The target is a pyridoxamine 5'-phosphate oxidase N-terminal domain-containing protein from unclassified Chloroflexota.

Target sequence: MATLTPEQRKLFEDKNLVTVASLGKDGTPRSTAIWVDIDGDDILLNGPMTRAWMQNLKRNPKVALSIYDNKQIYNQVRVLGEVVDITSEGGEAHIDKLSQKYNGRDYPDHRPNEPRHIARVKITKVV

Starting nanobody, numbered sequentially along the chain: EVQLVESGGGVVQPGGSLRLSCVASRISISFYDFAWYRQTPGNQRDWLATIDDDDAQLYADSVKGRFTVSRDNAKNTVYLQMNSLRPEDTALYYCRDQDFDYWGQGTLVTVSS

Co-folded model of the target and the binder:
């Protein structure tokens, strides 16, 4: 199990965007920048299952993450990980927590037909 | 500025069919995910279907088997084929770019005897 340094962990705690790399159905790499936080040693991503990148992670749990400090762009880390769980449990509360971190308010667009899911990522390698 | 323009709405009897079109400009549909939503008065927009850039399709349970999302990259157009329409399908239908969150203005579908 790979572990982040306190400085690297802070990148995920602060309001920096993470670039999530996932594999499409044919193995084509895809990337998107999203909000992120961290719980213990696990990285948490949030999205509804109606997003392609969430479907990619459900199909193939291998993920790569890249994040850098908005205030010092060379302060960065890249990790390889594996999605070990995707659940809607707590997903609405979690997107509110992320929205408070990034925008200072609860998430404005909760949709009953499109529930938020938490994808939990275990870090396998710090690159 | 990206624009999405829906068309093809109208009045149809229960059991009927309609095909909605969403024409995109200043964005190539071949690189991004697109989705259809619908909205009834007083309610949030509800997700119906997604087509990703690999032509994979996802559907809400309420429309699975009756609605088909598709696209024609040459025309930069996303479609929603709606079959076996029911009165509860009456709504304003929206096209949405799932990557950059652009919305169209909507096209009205009324299913009425």
């Amino acid at each position: 199990m790979a572990t982040l340094t306190p400085e690297q962990r802070k990148l995920f705690e602060d309001k920096n965007l993470v670039t999530v790399a996932s594999l499409g159905k044919d193995g084509t790499p895809r990337s998107t920048a999203i909000w992120v936080d961290i719980d213990g040693d696990d990285i948490l991503l949030n999205g509804p299952m109606t997003r392609a990148w969430m479907q990619n992670l459900k199909r193939n749990p291998k993920v790569a993450l890249s994040i850098y400090d908005n205030k010092q762009i060379y302060n960065q880390v890249r990790v390889l990980g594996e999605v070990v769980d995707i659940t809607s449990e707590g997903g609405e509360a979690h997107i509110d927590k992320l929205s408070q971190k990034y925008n200072g308010r609860d998430y404005p667009d909760h949709r009953p037909n499109e529930p938020r899911h938490i994808a939990r990522v275990k870090i396998t390698k710090v690159v | 500025e990206v624009q999405l323009v829906e068309s093809g709405g109208g009045v149809v009897q229960p059991g009927g069919s309609l095909r909605l079109s969403c024409v995109a400009s200043r964005i190539s549909i071949s690189f991004y995910d697109f989705a259809w939503y619908r909205q009834t008065p007083g309610n949030q927009r509800d997700w119906l279907a997604t087509i990703d850039d690999d032509d994979a399709q996802l559907y809400a349970d309420s429309v699975k088997g009756r609605f088909t999302v598709s696209r024609d990259n040459a025309k930069n157009t996303v479609y929603l084929q709606m079959n076996s329409l029911r009165p509860e399908d009456t709504a304003l239908y929206y096209c949405r770019d799932q990557d950059f969150d652009y919305w169209g203005q909507g096209t009205l579908v009324t299913v009425s005897s």

All structures and binding outcomes here were computed, and none was tested by experiment.

## Design 1: R96N

R96N, in the binder's CDR3, scored about level with the parent, which at this point was the starting sequence. It replaced a long, positive side chain with a short, neutral amide. Neither version could be placed reliably on the target, so there were no contacts to compare, and Arg96 stayed.

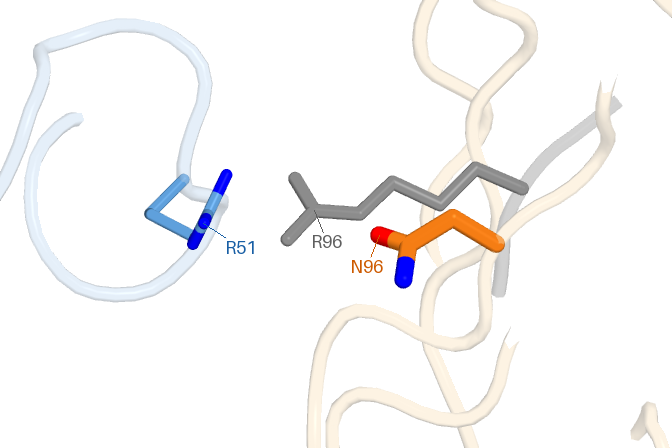
R96N is shown with target Arg51, with the old side chain in gray, the new one in orange and the target in blue. Here and below, any dashes link polar atoms that lie close in one sampled model; the discussion ignores those that don't recur across predictions.

## Design 2: L58Y

L58Y, in CDR2, was predicted to impair binding. Tyrosine brought a larger, aromatic side chain with a polar tip, but the binder's placement was uncertain before and after, so no particular clash could be blamed. Leucine was retained.

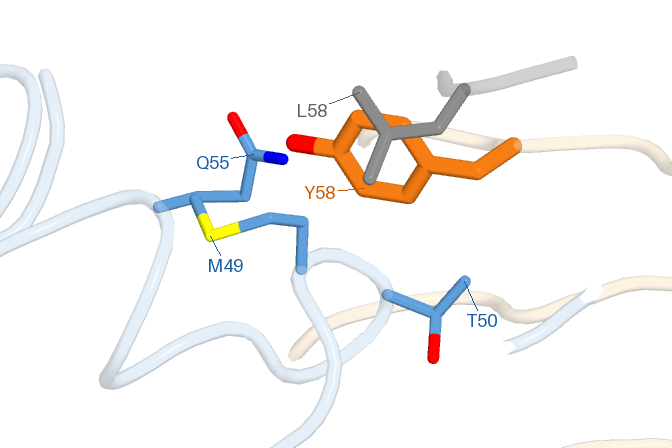
L58Y is shown with target Met49, Thr50 and Gln55.

## Design 3: Q98T

With Q98T in CDR3, predicted affinity was essentially unchanged. Threonine kept the position polar while making it shorter and branched. The complex remained poorly defined, and the change was not carried forward.

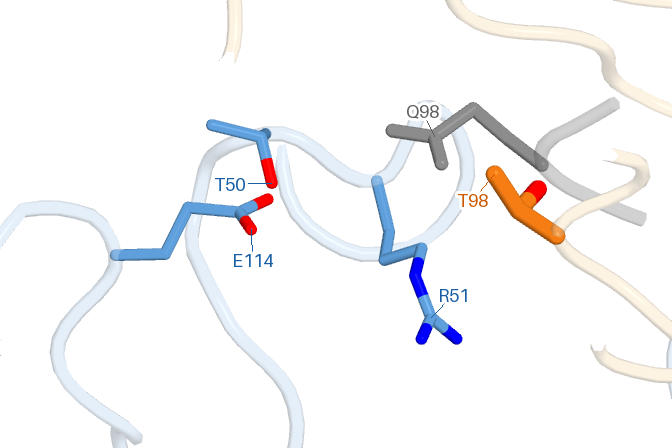
Target Thr50, Arg51 and Glu114 are drawn around Q98T.

## Design 4: L58P

L58P made a poorer predicted binder than the parent. Proline restricts the backbone and removes its amide hydrogen, which may have been awkward in this part of CDR2. Without a dependable model of either complex that remained a guess, and the change was dropped.

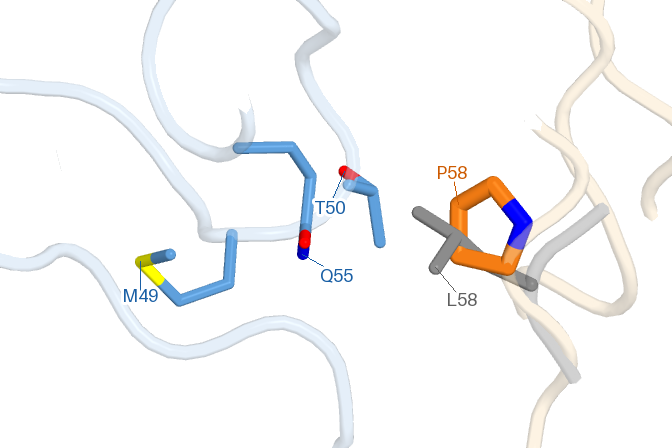
L58P appears alongside target Met49, Thr50 and Gln55.

## Design 5: Q98E

The modelled interaction got weaker with Q98E. Glutamate has nearly the shape of glutamine, so the main difference was a negative charge in CDR3. Neither version settled convincingly on the target, leaving the loss without a structural explanation, and Gln98 was kept.

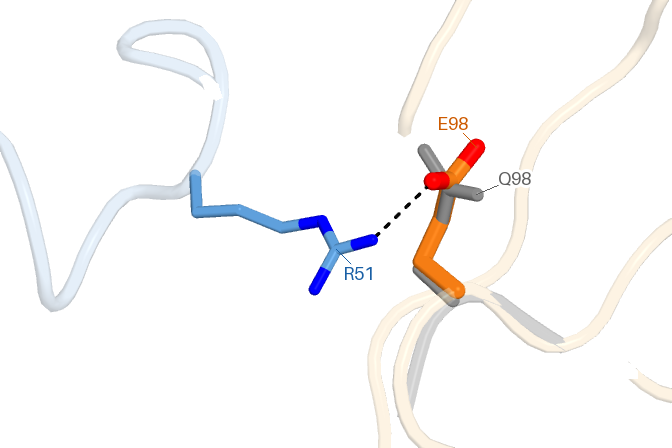
Q98E is shown with target Arg51, with the old binder superimposed on the new pose.

## Design 6: L58S

L58S scored below the parent and was set aside. Once more there was no trustworthy pose to inspect. Since an aromatic ring, a proline and now a small polar residue had all lost ground, leucine's aliphatic character and shape seemed to suit this position.

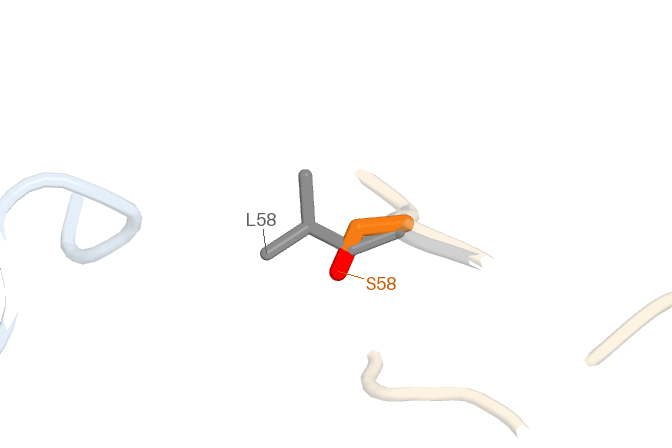
L58S is shown with the old binder superimposed on the new pose and no target residue near enough to draw.

## Design 7: R96Y

R96Y left predicted binding about where it was. The parent had no reliable contacts for comparison, and the new tyrosine only grazed target Arg51. An aromatic ring can stack against arginine, but so light a touch apparently offered little, and the starting sequence remained the parent.

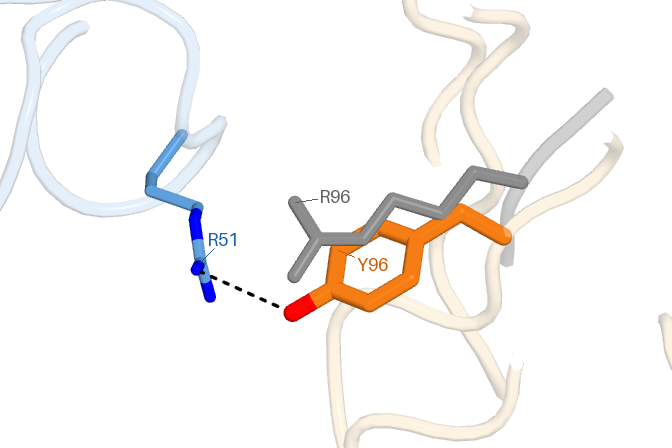
R96Y is drawn with target Arg51.

## Design 8: D33E

D33E, in CDR1, gave a far better predicted binder. Where the aspartate version had no well-defined position on the target, Glu33 lay against target Arg51 and Ala52, forming a salt bridge with the arginine and a hydrogen bond to the alanine's backbone.

The charge was the same, so the likely difference was reach. These target residues sit where a loop runs into a helix, and the exposed backbone amides at the start of a helix are good partners for a carboxylate. One extra methylene plausibly let the acid engage both the backbone and the arginine. This design became the parent.

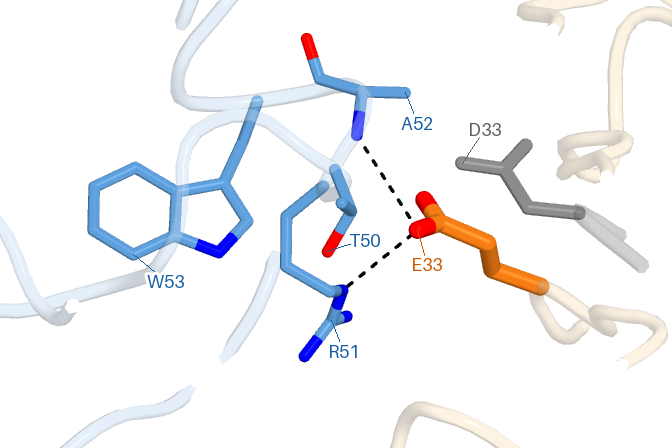
D33E is shown with target Thr50, Arg51, Ala52 and Trp53.

## Design 9: A56D

Adding A56D in CDR2 lowered predicted affinity. Ala56 had made no consistent contact with the target, while Asp56 rested against target Lys25 without forming a salt bridge. A carboxylate is costly to pull out of water, and simple contact may not have repaid that cost. The parent kept D33E alone.

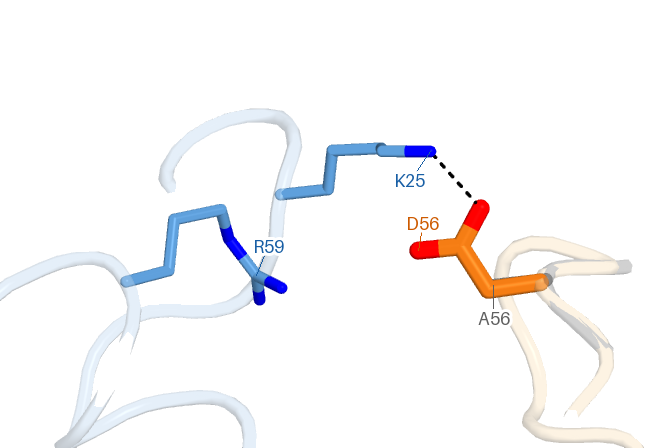
A56D is shown with target Lys25 and Arg59, with the old binder overlaid on the new pose.

## Design 10: D99S

D99S, in CDR3, scored far below the parent. Asp99 had formed a salt bridge with target Arg51, whereas serine only brushed target Thr32 and Ala33. The effects spread: binder Glu33 lost its own salt bridge to Arg51, and binder Arg96 ended up near that same positive side chain.

Asp99 therefore seemed to help hold an arrangement in which the binder's acids met this arginine together. It was retained.

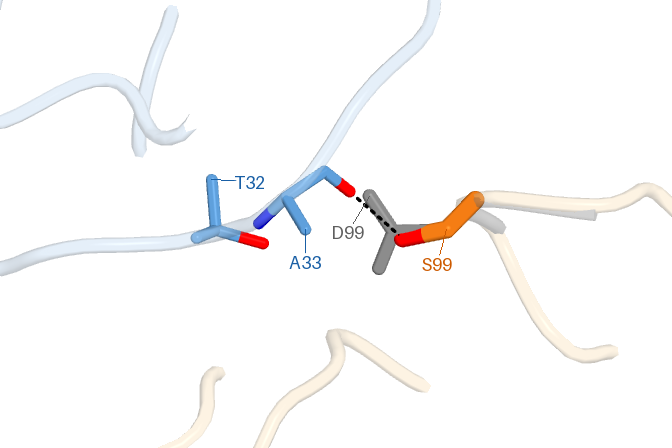
D99S is shown with target Thr32 and Ala33, with the old binder overlaid on the new pose.

## Design 11: F100R

F100R made no appreciable difference to the modelled interaction. Neither phenylalanine nor arginine kept up a contact with the target from this CDR3 position, which probably explains why so large a chemical difference was tolerated. The change was not kept.

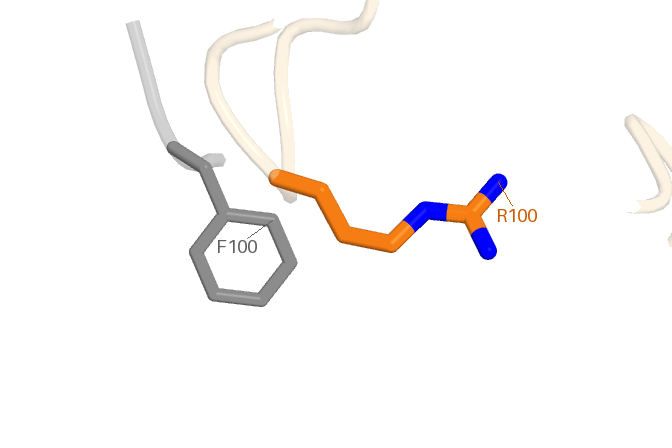
F100R is shown with no target residue close enough to include.

## Design 12: D99W

Predicted affinity was much lower with D99W. The acid that had paired with target Arg51 was gone, and the binder could no longer be placed with confidence. Small serine and bulky tryptophan had both fared badly, pointing to the missing charge as the common cause. Asp99 again stayed.

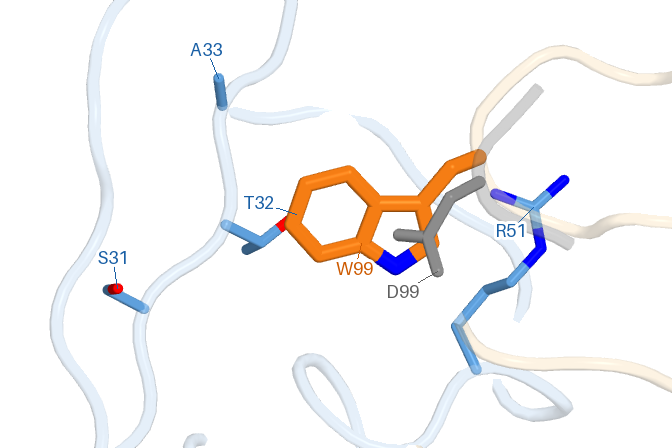
D99W appears with target Ser31, Thr32, Ala33 and Arg51.

## Design 13: D54G

D54G, in CDR2, was predicted to improve binding. Asp54 had leaned on target Arg30 and formed a salt bridge with it, but had also sat near the negative charge of target Asp26. Glycine kept only a glancing contact with Arg30, while in the binder's framework Arg45 gained a backbone hydrogen bond to target Asn113.

Relief of repulsion, or glycine's greater backbone freedom, may have let the binder seat itself better, outweighing the lost salt bridge. The parent now carried D33E/D54G.

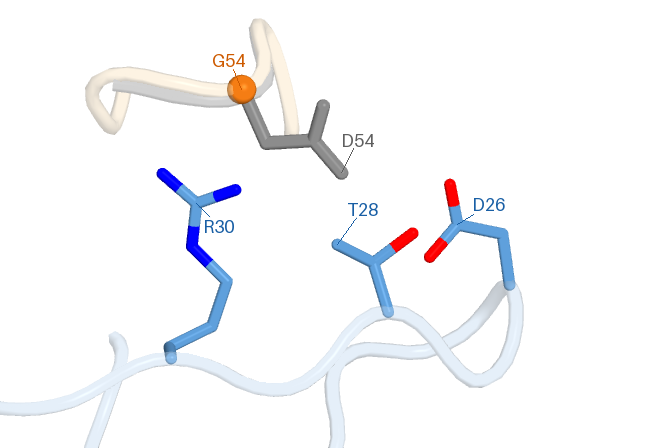
D54G is shown with target Asp26, Thr28 and Arg30.

## Design 14: G54E

G54E weakened the modelled interaction. Glutamate restored the close contact and salt bridge with target Arg30, and binder Leu58 picked up a contact with target Thr50. However, the backbone hydrogen bond between binder Arg45 and target Asn113 disappeared.

Both acids at position 54 had thus paired with Arg30, lacked that framework bond and scored below glycine. Repulsion from target Asp26 was seen only with aspartate, so a better general reading was that reaching Arg30 from here compromised the fit elsewhere. Gly54 was kept.

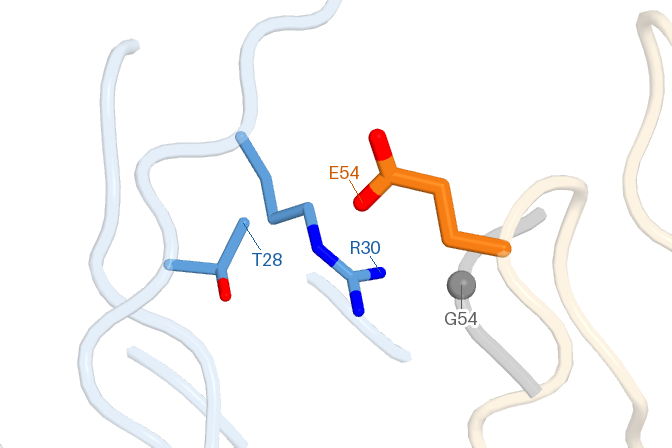
G54E is drawn with target Thr28 and Arg30.

## Design 15: Q98E

On the D33E/D54G parent, Q98E produced a much poorer predicted binder. Gln98 had lain against target Arg51 and made a backbone hydrogen bond to it, but with glutamate there was no longer a reliable pose.

An acid beside an arginine might look attractive, yet this change had now lost ground in two backgrounds. Binder Glu33 and Asp99 already paired with Arg51 in this parent, so another carboxylate may have crowded the local negative charge. Glutamine stayed.

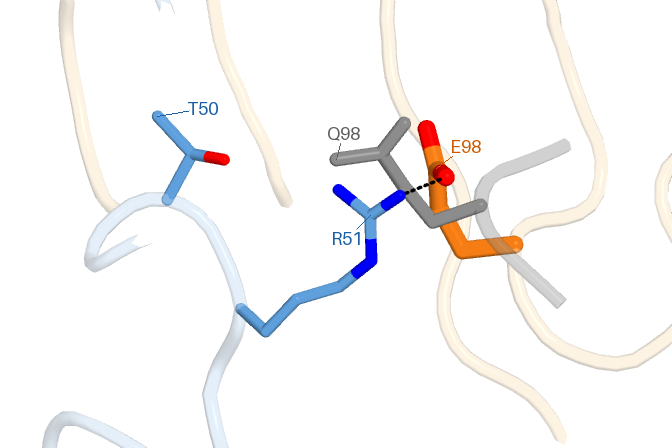
Q98E appears with target Thr50 and Arg51.

## Design 16: D52R

D52R, in CDR2, was predicted to impair binding severely. Binder Asp52 had nestled against target Ala52, and the arginine version had no dependable placement. A much longer, positive side chain was probably a poor match for a surface bearing target Arg30 and Arg51, although size and charge could not be separated. The change was discarded.

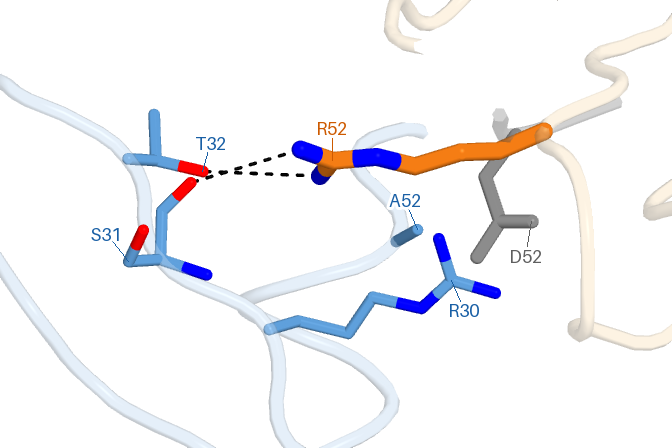
D52R is shown with target Arg30, Ser31, Thr32 and Ala52.

## Design 17: L58D

The modelled interaction became far weaker with L58D. Leu58 had rested against Gln55 on the target helix, and with aspartate the pose became uncertain. A short, charged side chain would be unlikely to replace leucine's nonpolar surface. Together with the tyrosine, proline and serine results, this suggested a need for aliphatic packing, and Leu58 remained.

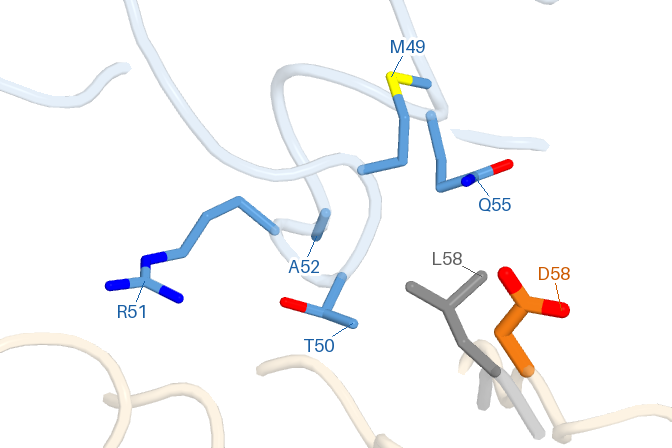
L58D is drawn with target Met49, Thr50, Arg51, Ala52 and Gln55.

## Design 18: A56D

A56D, now made alongside D33E/D54G, scored far above the parent and was kept. Alanine had no lasting contact, whereas Asp56 lay against target Lys25, hydrogen-bonded to its backbone and formed a salt bridge with target Arg30. Neighbouring binder Gln57 also gained a backbone hydrogen bond to Lys25.

The same change had lowered predicted affinity in design 9, and the only sequence difference was at position 54. There, the parent's Asp54 had already been paired with Arg30. Removing it plausibly freed the arginine and reduced the crowding of acids in CDR2, letting Asp56 make the salt bridge from a position that also reached the target backbone.

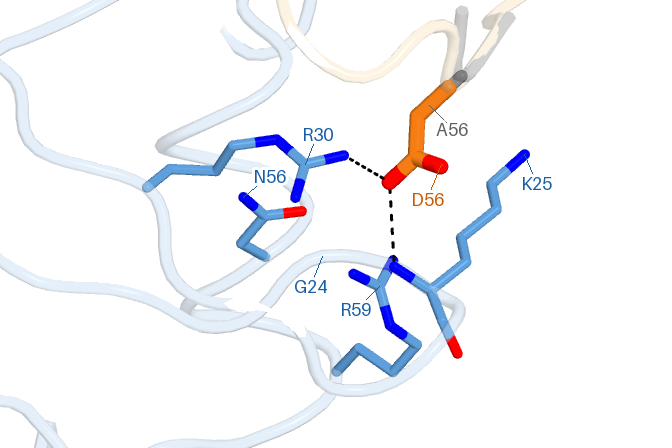
A56D is shown with target Gly24, Lys25, Arg30, Asn56 and Arg59.

## The final design

The best design carried D33E/D54G/A56D. It was a far better predicted binder than the starting nanobody, with a confidently modelled interface.

Final sequence: EVQLVESGGGVVQPGGSLRLSCVASRISISFYEFAWYRQTPGNQRDWLATIDDGDDQLYADSVKGRFTVSRDNAKNTVYLQMNSLRPEDTALYYCRDQDFDYWGQGTLVTVSS

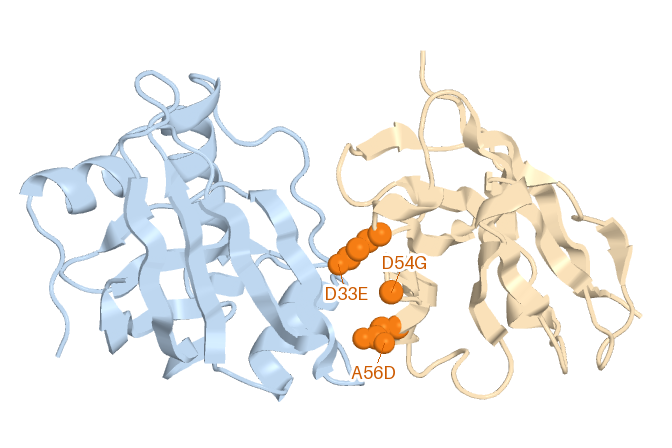
The whole final complex is shown with the target in pale blue, the binder in pale orange and the side chains that differ from the start as orange spheres.

## What the predictions favored

The predictions favored carefully placed acids around target Arg51 and Arg30. At Arg51, that meant glutamate at binder position 33, long enough to reach the backbone of target Ala52 and Trp53 as well, together with Asp99 and a neutral Gln98. At Arg30, binder Asp52, Asp53 and Asp56 formed salt bridges in the final model, although Asp53 was never varied. Asp56 and Gln57 also tied CDR2 to target Lys25, and Asp56 helped only once position 54 was glycine.

Leucine was preferred at binder position 58, where it covered target Ala52 and Gln55. Other contacts went untested: binder Trp47 and Thr50 met target Thr50, and framework Tyr37, Gln44, Arg45 and Asp46 engaged the target loop from Pro112 to Glu114. Binder Arg96 paired with target Asp109 but lay near target Arg111, and its value remained unclear. Position 100 tolerated arginine without benefit.

The changes to avoid were removing the acid at 99, placing arginine at 52, putting an acid at 54 or 98, and exchanging Leu58 for a polar, charged, aromatic or proline residue. Negative charge alone was not enough on this basic surface, and the largest predicted gains came from carboxylates that met an arginine and the target backbone at once.